A lone tryptophan, set in a helix among charged and small side chains, marked the binding site on the target, the sulfurtransferase TusA from Piscirickettsiaceae. The binder was a nanobody. All structures and outcomes here were computed, and none was backed by experiment.

Target: MAETTRIDAKGLKCPMPVIKLQQQTRKSHAGDRLLIECTDPGAEKDITSWCRVNKHKVIKIDATNTGCTIEIEVHTS

Starting nanobody: QLQLVESGGGLVQPGGSLRLSCEASGFILSENNNYWYRQAPGKQRELVAFINSYGRTAYADSVKGRFTISRDNAKNTVYLQMNSLRPEDTAIYYCVTPDEYDDDWEPYWGKGTPVTVSS

In silico complex, binder last:
Amino acid sequence: MAETTRIDAKGLKCPMPVIKLQQQTRKSHAGDRLLIECTDPGAEKDITSWCRVNKHKVIKIDATNTGCTIEIEVHTS
Amino acid sequence: QLQLVESGGGLVQPGGSLRLSCEASGFILSENNNYWYRQAPGKQRELVAFINSYGRTAYADSVKGRFTISRDNAKNTVYLQMNSLRPEDTAIYYCVTPDEYDDDWEPYWGKGTPVTVSS
């Protein structure tokens, strides 16, 4: 079972959540699960775009009181 | 028709500089977020620079202080000024603008412009 690593990007403005996520993926293997916590309203779009270009799978997106969380599965192409 | 065309890549010595250009056709760059990505051989695509519709910029830590993104709205062109280049900056550089249509979320990509930093 892949373990889910949490990334705290609350309070960060775009594109800093994506930059934090990509730093973590450099330490990750294919199949690893990452969950990033965001408050910037643009973060969902930035992260899903970044995932599409790198073929990471968006597992789920959940709304929170202050923003959203996005869970992805890491892939290598 | 919609396209992004990058130019300005080439071979450069360590410590050198290049200016990349990305010209858009068919849509207005200044109304969108604009990104520079790069991809070194065998690596994932890395976001290196960002500019939004209001002119706010941001950079990956690996390039901060050395690269500068800018935009010329009259020419519908985004630039990446790359200074103090290092061998690890060797990559194909892509200009990317996210598509604001939500149905399949397909960003517009340029063809890429190769940059080689080598002595």

Numbering ran sequentially along each chain, not by an antibody scheme. In the starting model, the binder's framework Tyr37 lay against that tryptophan, Trp50, and the neighbouring Val53. CDR2 covered the target loop holding Cys14 and Pro15, while CDR3 reached target Lys45 and Arg52. Each step was built on and compared with the baseline, the best design up to that point.

## Step 1

For the A58G+E100L variant, binding was predicted to be far worse. Binder Ala58 in CDR2 had rested on target Pro15, and Glu100 in CDR3 had formed a salt bridge with target Lys45. The substitutions removed both the methyl group and the charge, but the variant could not be placed reliably, and either loss could have mattered.

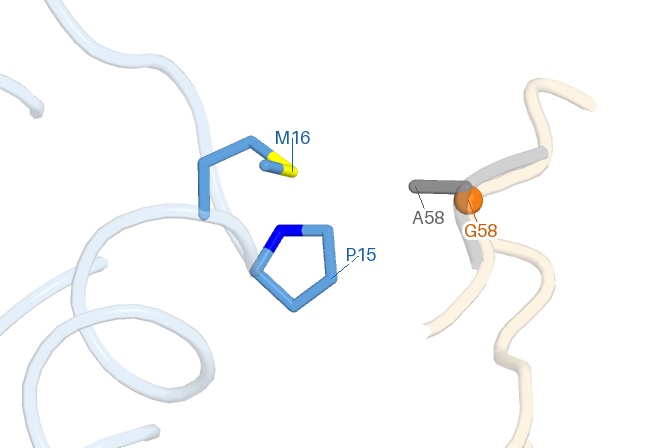
A58G overlaid on the baseline pose near target Pro15 and Met16, with the old side chain gray, the new one orange and target residues blue. Dashes in these pictures mark polar contacts in a single prediction; the text follows the consensus of the predictions, so the two can differ.

## Step 2

Scored Y35G+R56T. Predicted verdict: loss. Binder Tyr35 in CDR1 had hydrogen-bonded to target Asp46, and Arg56 in CDR2 to the backbone of target Cys14. Glycine and threonine probably lacked the reach for those bonds, though the new pose was uncertain.

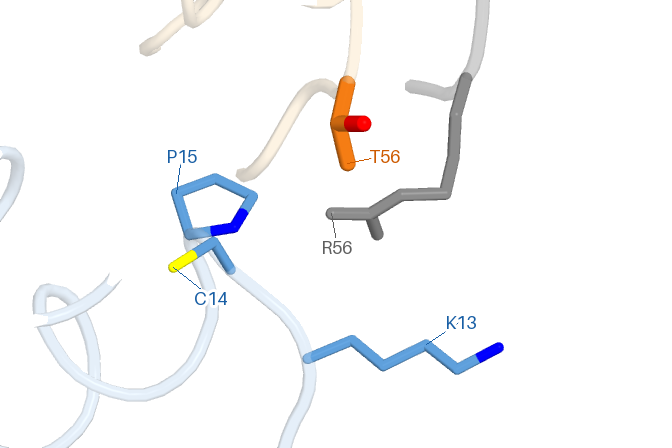
R56T beside target Lys13, Cys14 and Pro15.

## Step 3

The N33L+F50D variant's predicted engagement with the target faded sharply. Binder Asn33 in CDR1 had only grazed target Asp46, whereas Phe50 in CDR2 had covered target Cys14 and Pro15. No dependable pose emerged, but putting a charge against that nonpolar patch was a plausible cost.

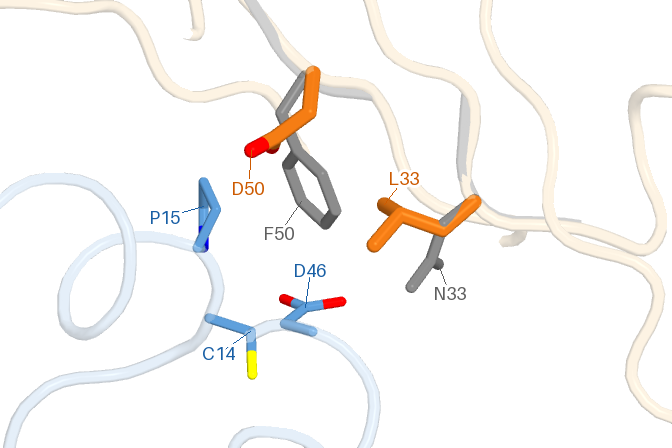
F50D and N33L overlaid on the baseline pose, with target Cys14, Pro15 and Asp46.

## Step 4

For D99S+W105F+P107A, the modelled interface bound worse. In CDR3, the Trp105 backbone had bonded to target Arg52, while Asp99 and Pro107 had brushed the same target helix. The variant's placement was unresolved, and the contacts singled out no cause.

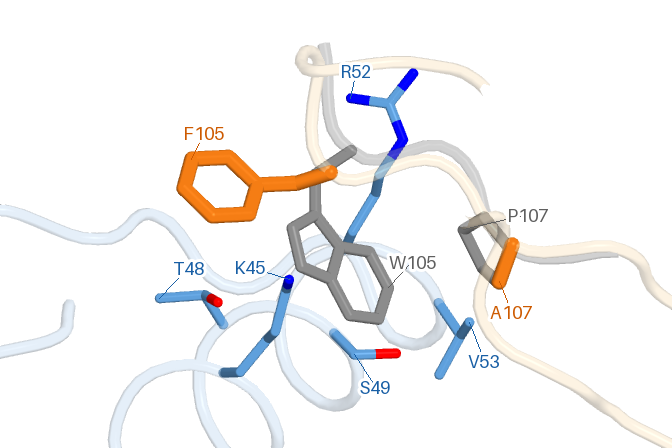
W105F and P107A overlaid on the baseline pose, near target Ser49, Arg52 and Val53.

## Step 5

Scored R56N+W105F. Computed verdict: loss. With no trustworthy pose, one possibility was that asparagine fell short of the target Cys14 backbone, which binder Arg56 had reached. Phenylalanine could in principle have kept the main-chain bond to target Arg52.

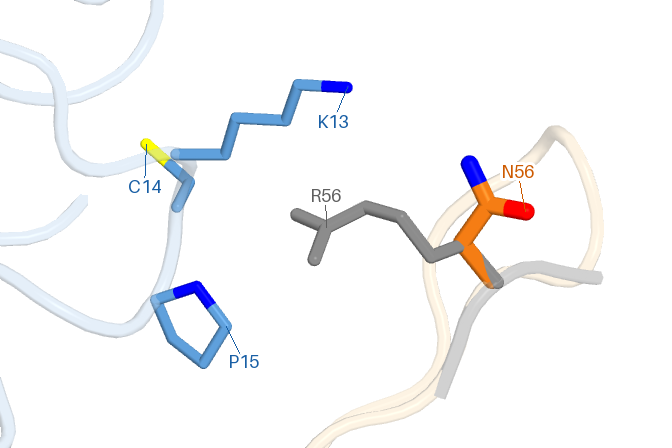
R56N overlaid on the baseline pose, with target Lys13, Cys14 and Pro15.

## Step 6

The R56S+E100S variant's engagement was predicted to weaken. Short, neutral serines replaced the binder side chains that had reached target Cys14 and Lys45. Both links may have broken, but the model settled on no clear arrangement.

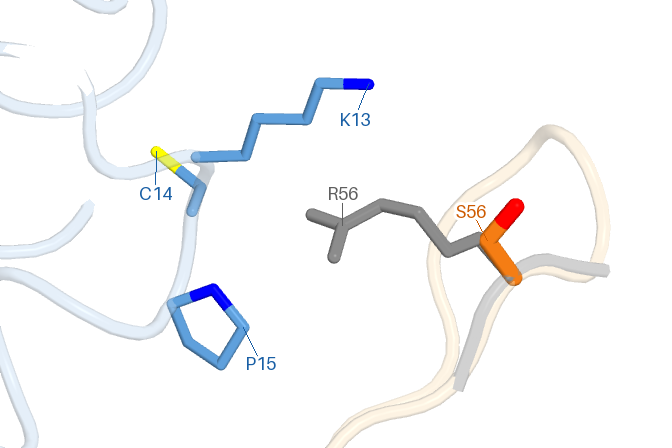
R56S overlaid on the baseline pose, beside target Lys13 to Pro15.

## Step 7

For F50L+A58R, predicted binding was worse. Binder Phe50 and Ala58 had both leaned on target Pro15. Leucine offered less flat surface and arginine added bulk and charge, either of which might have spoiled the fit; the new contacts could not be established.

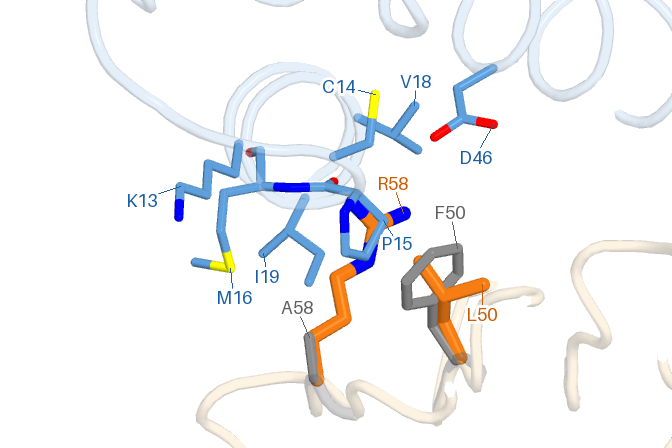
A58R and F50L overlaid on the baseline pose, around target Cys14, Pro15, Met16 and Ile19.

## Step 8

Scored R56E+A58M+D104Y. Predicted verdict: loss. Glutamate could not donate the bond that binder Arg56 had made to target Cys14, and methionine may have crowded target Pro15. Asp104 in CDR3 had only skimmed target Arg52. The pose was again uncertain, and the starting design remained the baseline.

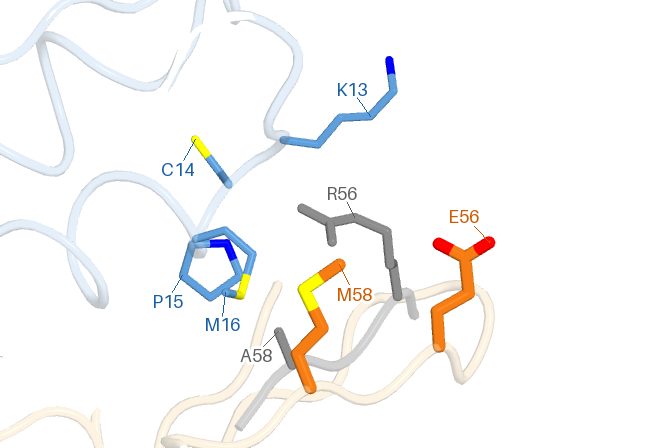
A58M and R56E beside target Lys13 to Met16.

## Step 9

The Y35Q+Y59L variant's predicted engagement intensified greatly. Binder Gln35 gave up the tyrosine's bond to target Asp46 and sat lightly by Ser49, Trp50 and Val53. Position 59 in CDR2 stayed at the edge of target Ile19.

The larger change was a shift in pose. Binder Asn33 gained a hydrogen bond to target Ser49, and binder Tyr37 traded its packing against target Trp50 for hydrogen bonds to Trp50 and Asn54. Framework Gln44 lost its bond to the target His75 backbone. A slimmer residue at 35 may have let the helix settle differently, though neither substitution was tested alone. Both entered the baseline.

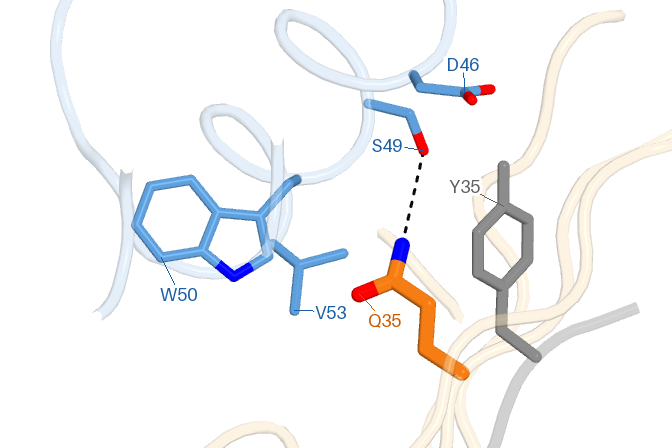
Y35Q with target Asp46, Ser49, Trp50 and Val53.

## Step 10

For Q35V+A58E+W105E, the interface was computed to bind far worse. Binder Ala58 had been nestled among target Pro15, Met16 and Ile19, a nonpolar setting likely to disfavor glutamate. Binder Gln35 and Trp105 had made only light contacts, but without a reliable pose neither could be excluded.

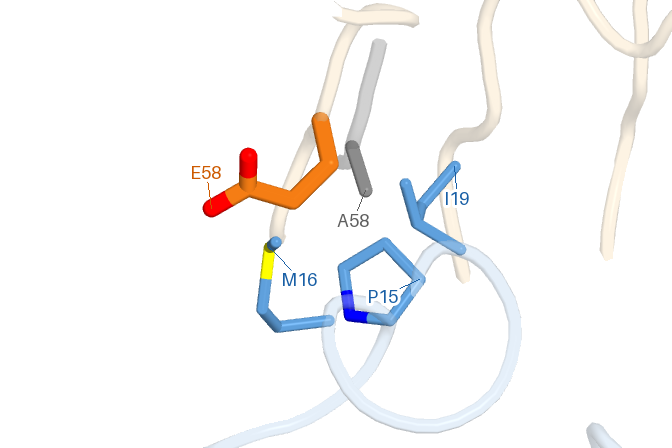
A58E with target Pro15, Met16 and Ile19.

## Step 11

Scored Q35Y+L59Y+W105F. Predicted verdict: large loss. The restored binder Tyr35 bonded to target Ser49 and the Trp50 backbone, and pressed against Trp50 and Val53. Binder Tyr59 stayed marginal, and Phe105 made a backbone bond to target Arg52. However, binder Leu47 lost its packing with target Trp50, as did Ala58 with target Ile19. The bulky ring at 35 may have won local contacts at the expense of the wider fit.

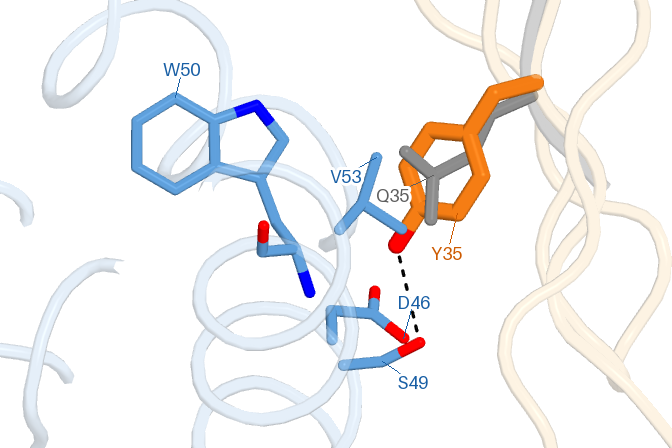
Q35Y with target Asp46, Ser49, Trp50 and Val53.

## Step 12

The N52Q+W105Y variant's modelled engagement fell steeply. In CDR2, Gln52 lay against target Cys14 and Pro15 and bonded to Asp46, all of which asparagine had merely brushed. Binder Tyr105 stayed loosely beside target Arg52. Meanwhile, binder Asn33 and Tyr37 lost their bonds to target Ser49 and Trp50, and binder Val96 came off target Val53. The longer glutamine perhaps levered the nanobody out of position.

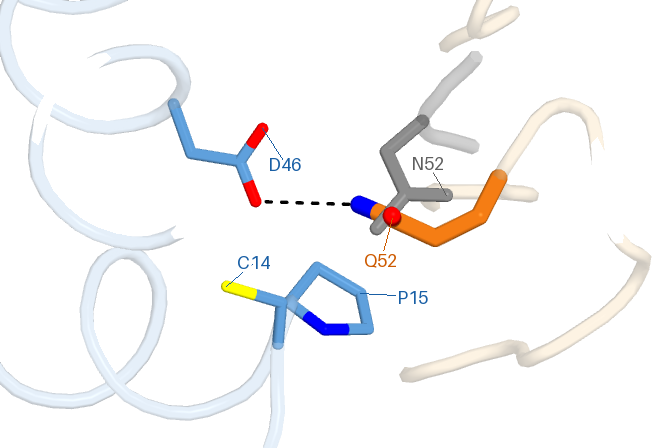
N52Q beside target Cys14, Pro15 and Asp46.

## Step 13

For E31D+D99P+W105L, the interface was predicted to bind better. The backbones of binder Pro99, Asp102 and Leu105 all gained hydrogen bonds to target Arg52, and binder Pro98 settled onto target Ser49. Proline's rigidity and the smaller leucine may have shaped CDR3 to present its carbonyls to the arginine. Position 31 in CDR1 had no lasting contact before or after. All three substitutions were carried into the baseline.

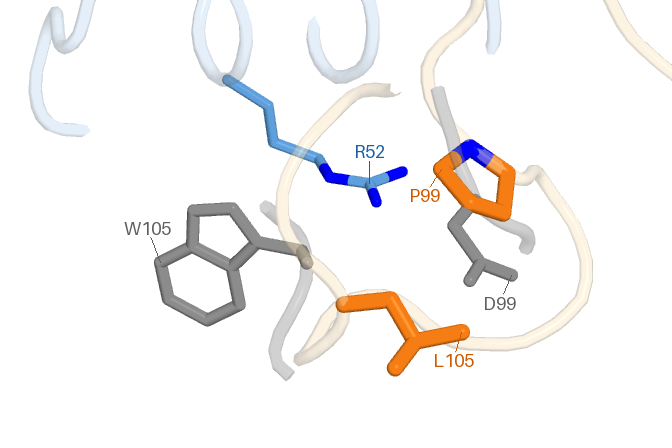
W105L and D99P around target Arg52.

## Step 14

Scored N33T+D103S+L105V. Predicted verdict: about neutral. Binder Thr33 kept the bond to target Ser49 and added packing there, while Val105 kept the backbone bond to target Arg52. Binder Ser103 gave up the aspartate's salt bridge to that arginine. Either the bridge was dispensable or gains offset it, among them a bond from binder Gln35 to target Ser49. The baseline was unchanged.

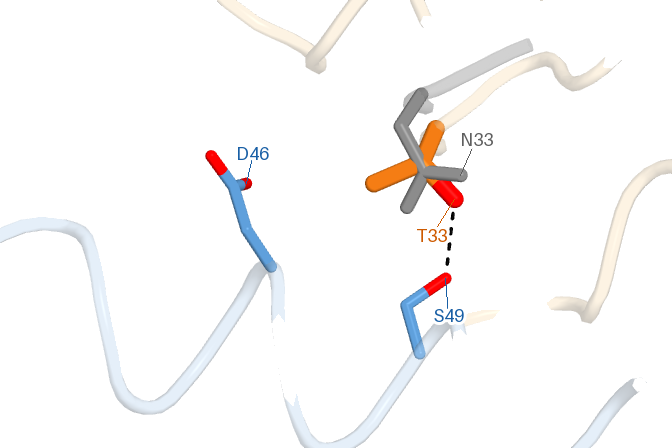
N33T beside target Asp46 and Ser49.

## Step 15

The L59I+V96I+E100D variant's computed engagement faded. The isoleucines preserved the earlier contacts with target Ile19 and Val53. Binder Asp100, however, lost glutamate's packing and salt bridge with target Lys45, and binder Pro98 slipped off target Ser49. This suggested that reach mattered at 100 as well as charge.

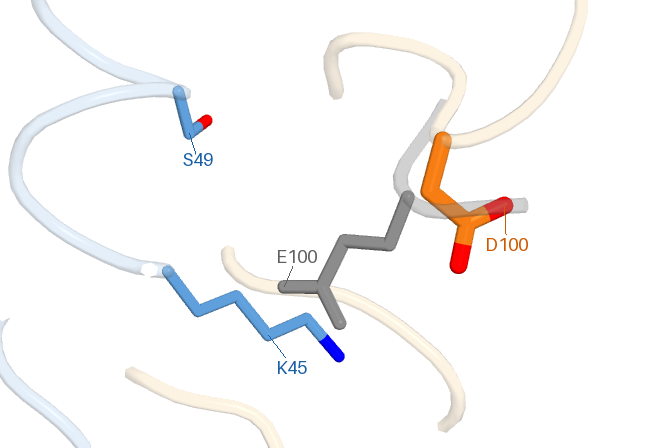
E100D with target Lys45 and Ser49.

## Step 16

For Y54I+P98L, modelled binding was worse. Position 54 in CDR2 lost only a faint touch on target Lys45. Binder Leu98 kept contact with target Ser49 but exchanged Val53 for Arg52, and binder Pro99 lost its backbone bond to that arginine. Removing the proline may have altered the shape of CDR3.

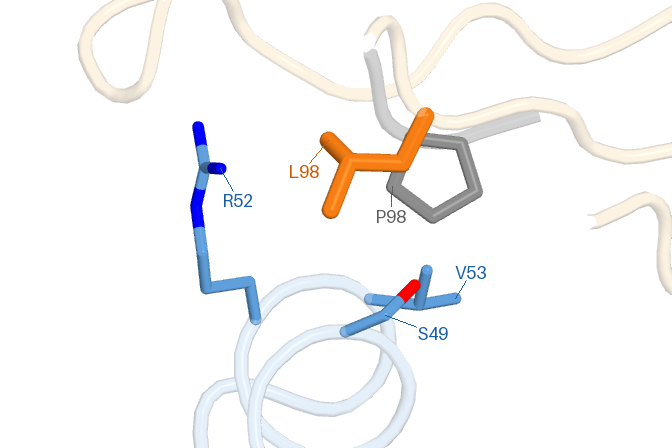
P98L with target Ser49, Arg52 and Val53.

## Step 17

Scored N52V+A58V+P98H. Predicted verdict: large loss. Binder Val52 rested on target Pro15, and Val58 kept alanine's nonpolar partners. Binder His98 bonded to target Ser49 and lay against Arg52, but that arginine lost its bonds to the backbones of binder Pro99, Asp102 and Leu105. As in step 16, a disturbed CDR3 seemed likely, although the valines could have contributed.

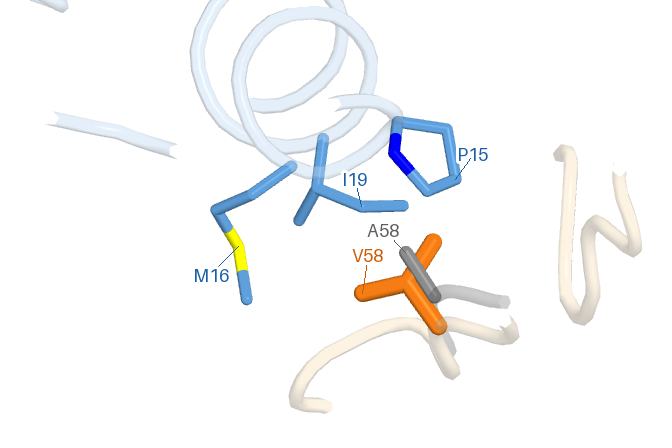
A58V with target Pro15, Met16 and Ile19.

## What the predictions favored

The best design came from step 13 and carried E31D+Y35Q+Y59L+D99P+W105L. Its interface was modelled with confidence, and it was predicted to bind far better than the start.

Final nanobody: QLQLVESGGGLVQPGGSLRLSCEASGFILSDNNNQWYRQAPGKQRELVAFINSYGRTALADSVKGRFTISRDNAKNTVYLQMNSLRPEDTAIYYCVTPPEYDDDLEPYWGKGTPVTVSS

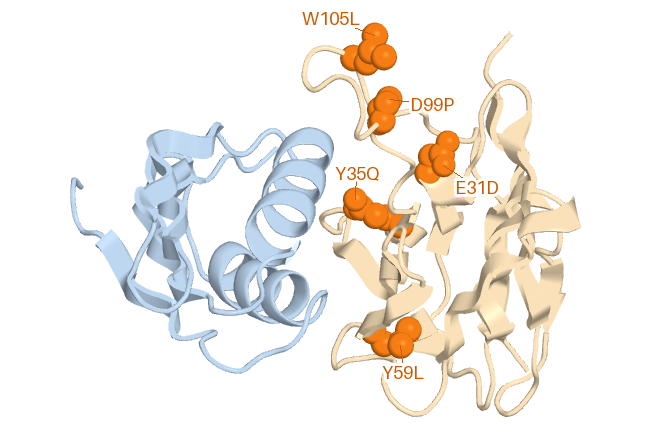
The final complex, with the target pale blue, the binder pale orange and side chains differing from the start as orange spheres.

The predictions favored nonpolar cover for two target patches. Binder Phe50 and a small Ala58 covered the surface formed by target Pro15, Met16, Val18 and Ile19. Binder Tyr37, Val96, Pro98, Pro107 and Trp109 surrounded target Val53, with framework Leu47 on target Trp50.

The preferred polar partners were a small hydrogen-bonding residue at binder 33 for target Ser49, a full-length glutamate at 100 for target Lys45, and CDR3 backbone carbonyls for target Arg52. That loop arrangement went with prolines at 98 and 99 and leucine or valine at 105. Binder Arg56, which ended against target Lys13, was never replaced with benefit, and the favored pose came with Gln35 and Leu59 together.

Because substitutions always came in groups, the cautions remained inferences. The models argued against charge at binder 50 or 58, tyrosine at 35, a longer side chain at 52, and replacing Pro98 or Glu100. Extra contacts at one position tended not to pay when established ones were lost elsewhere.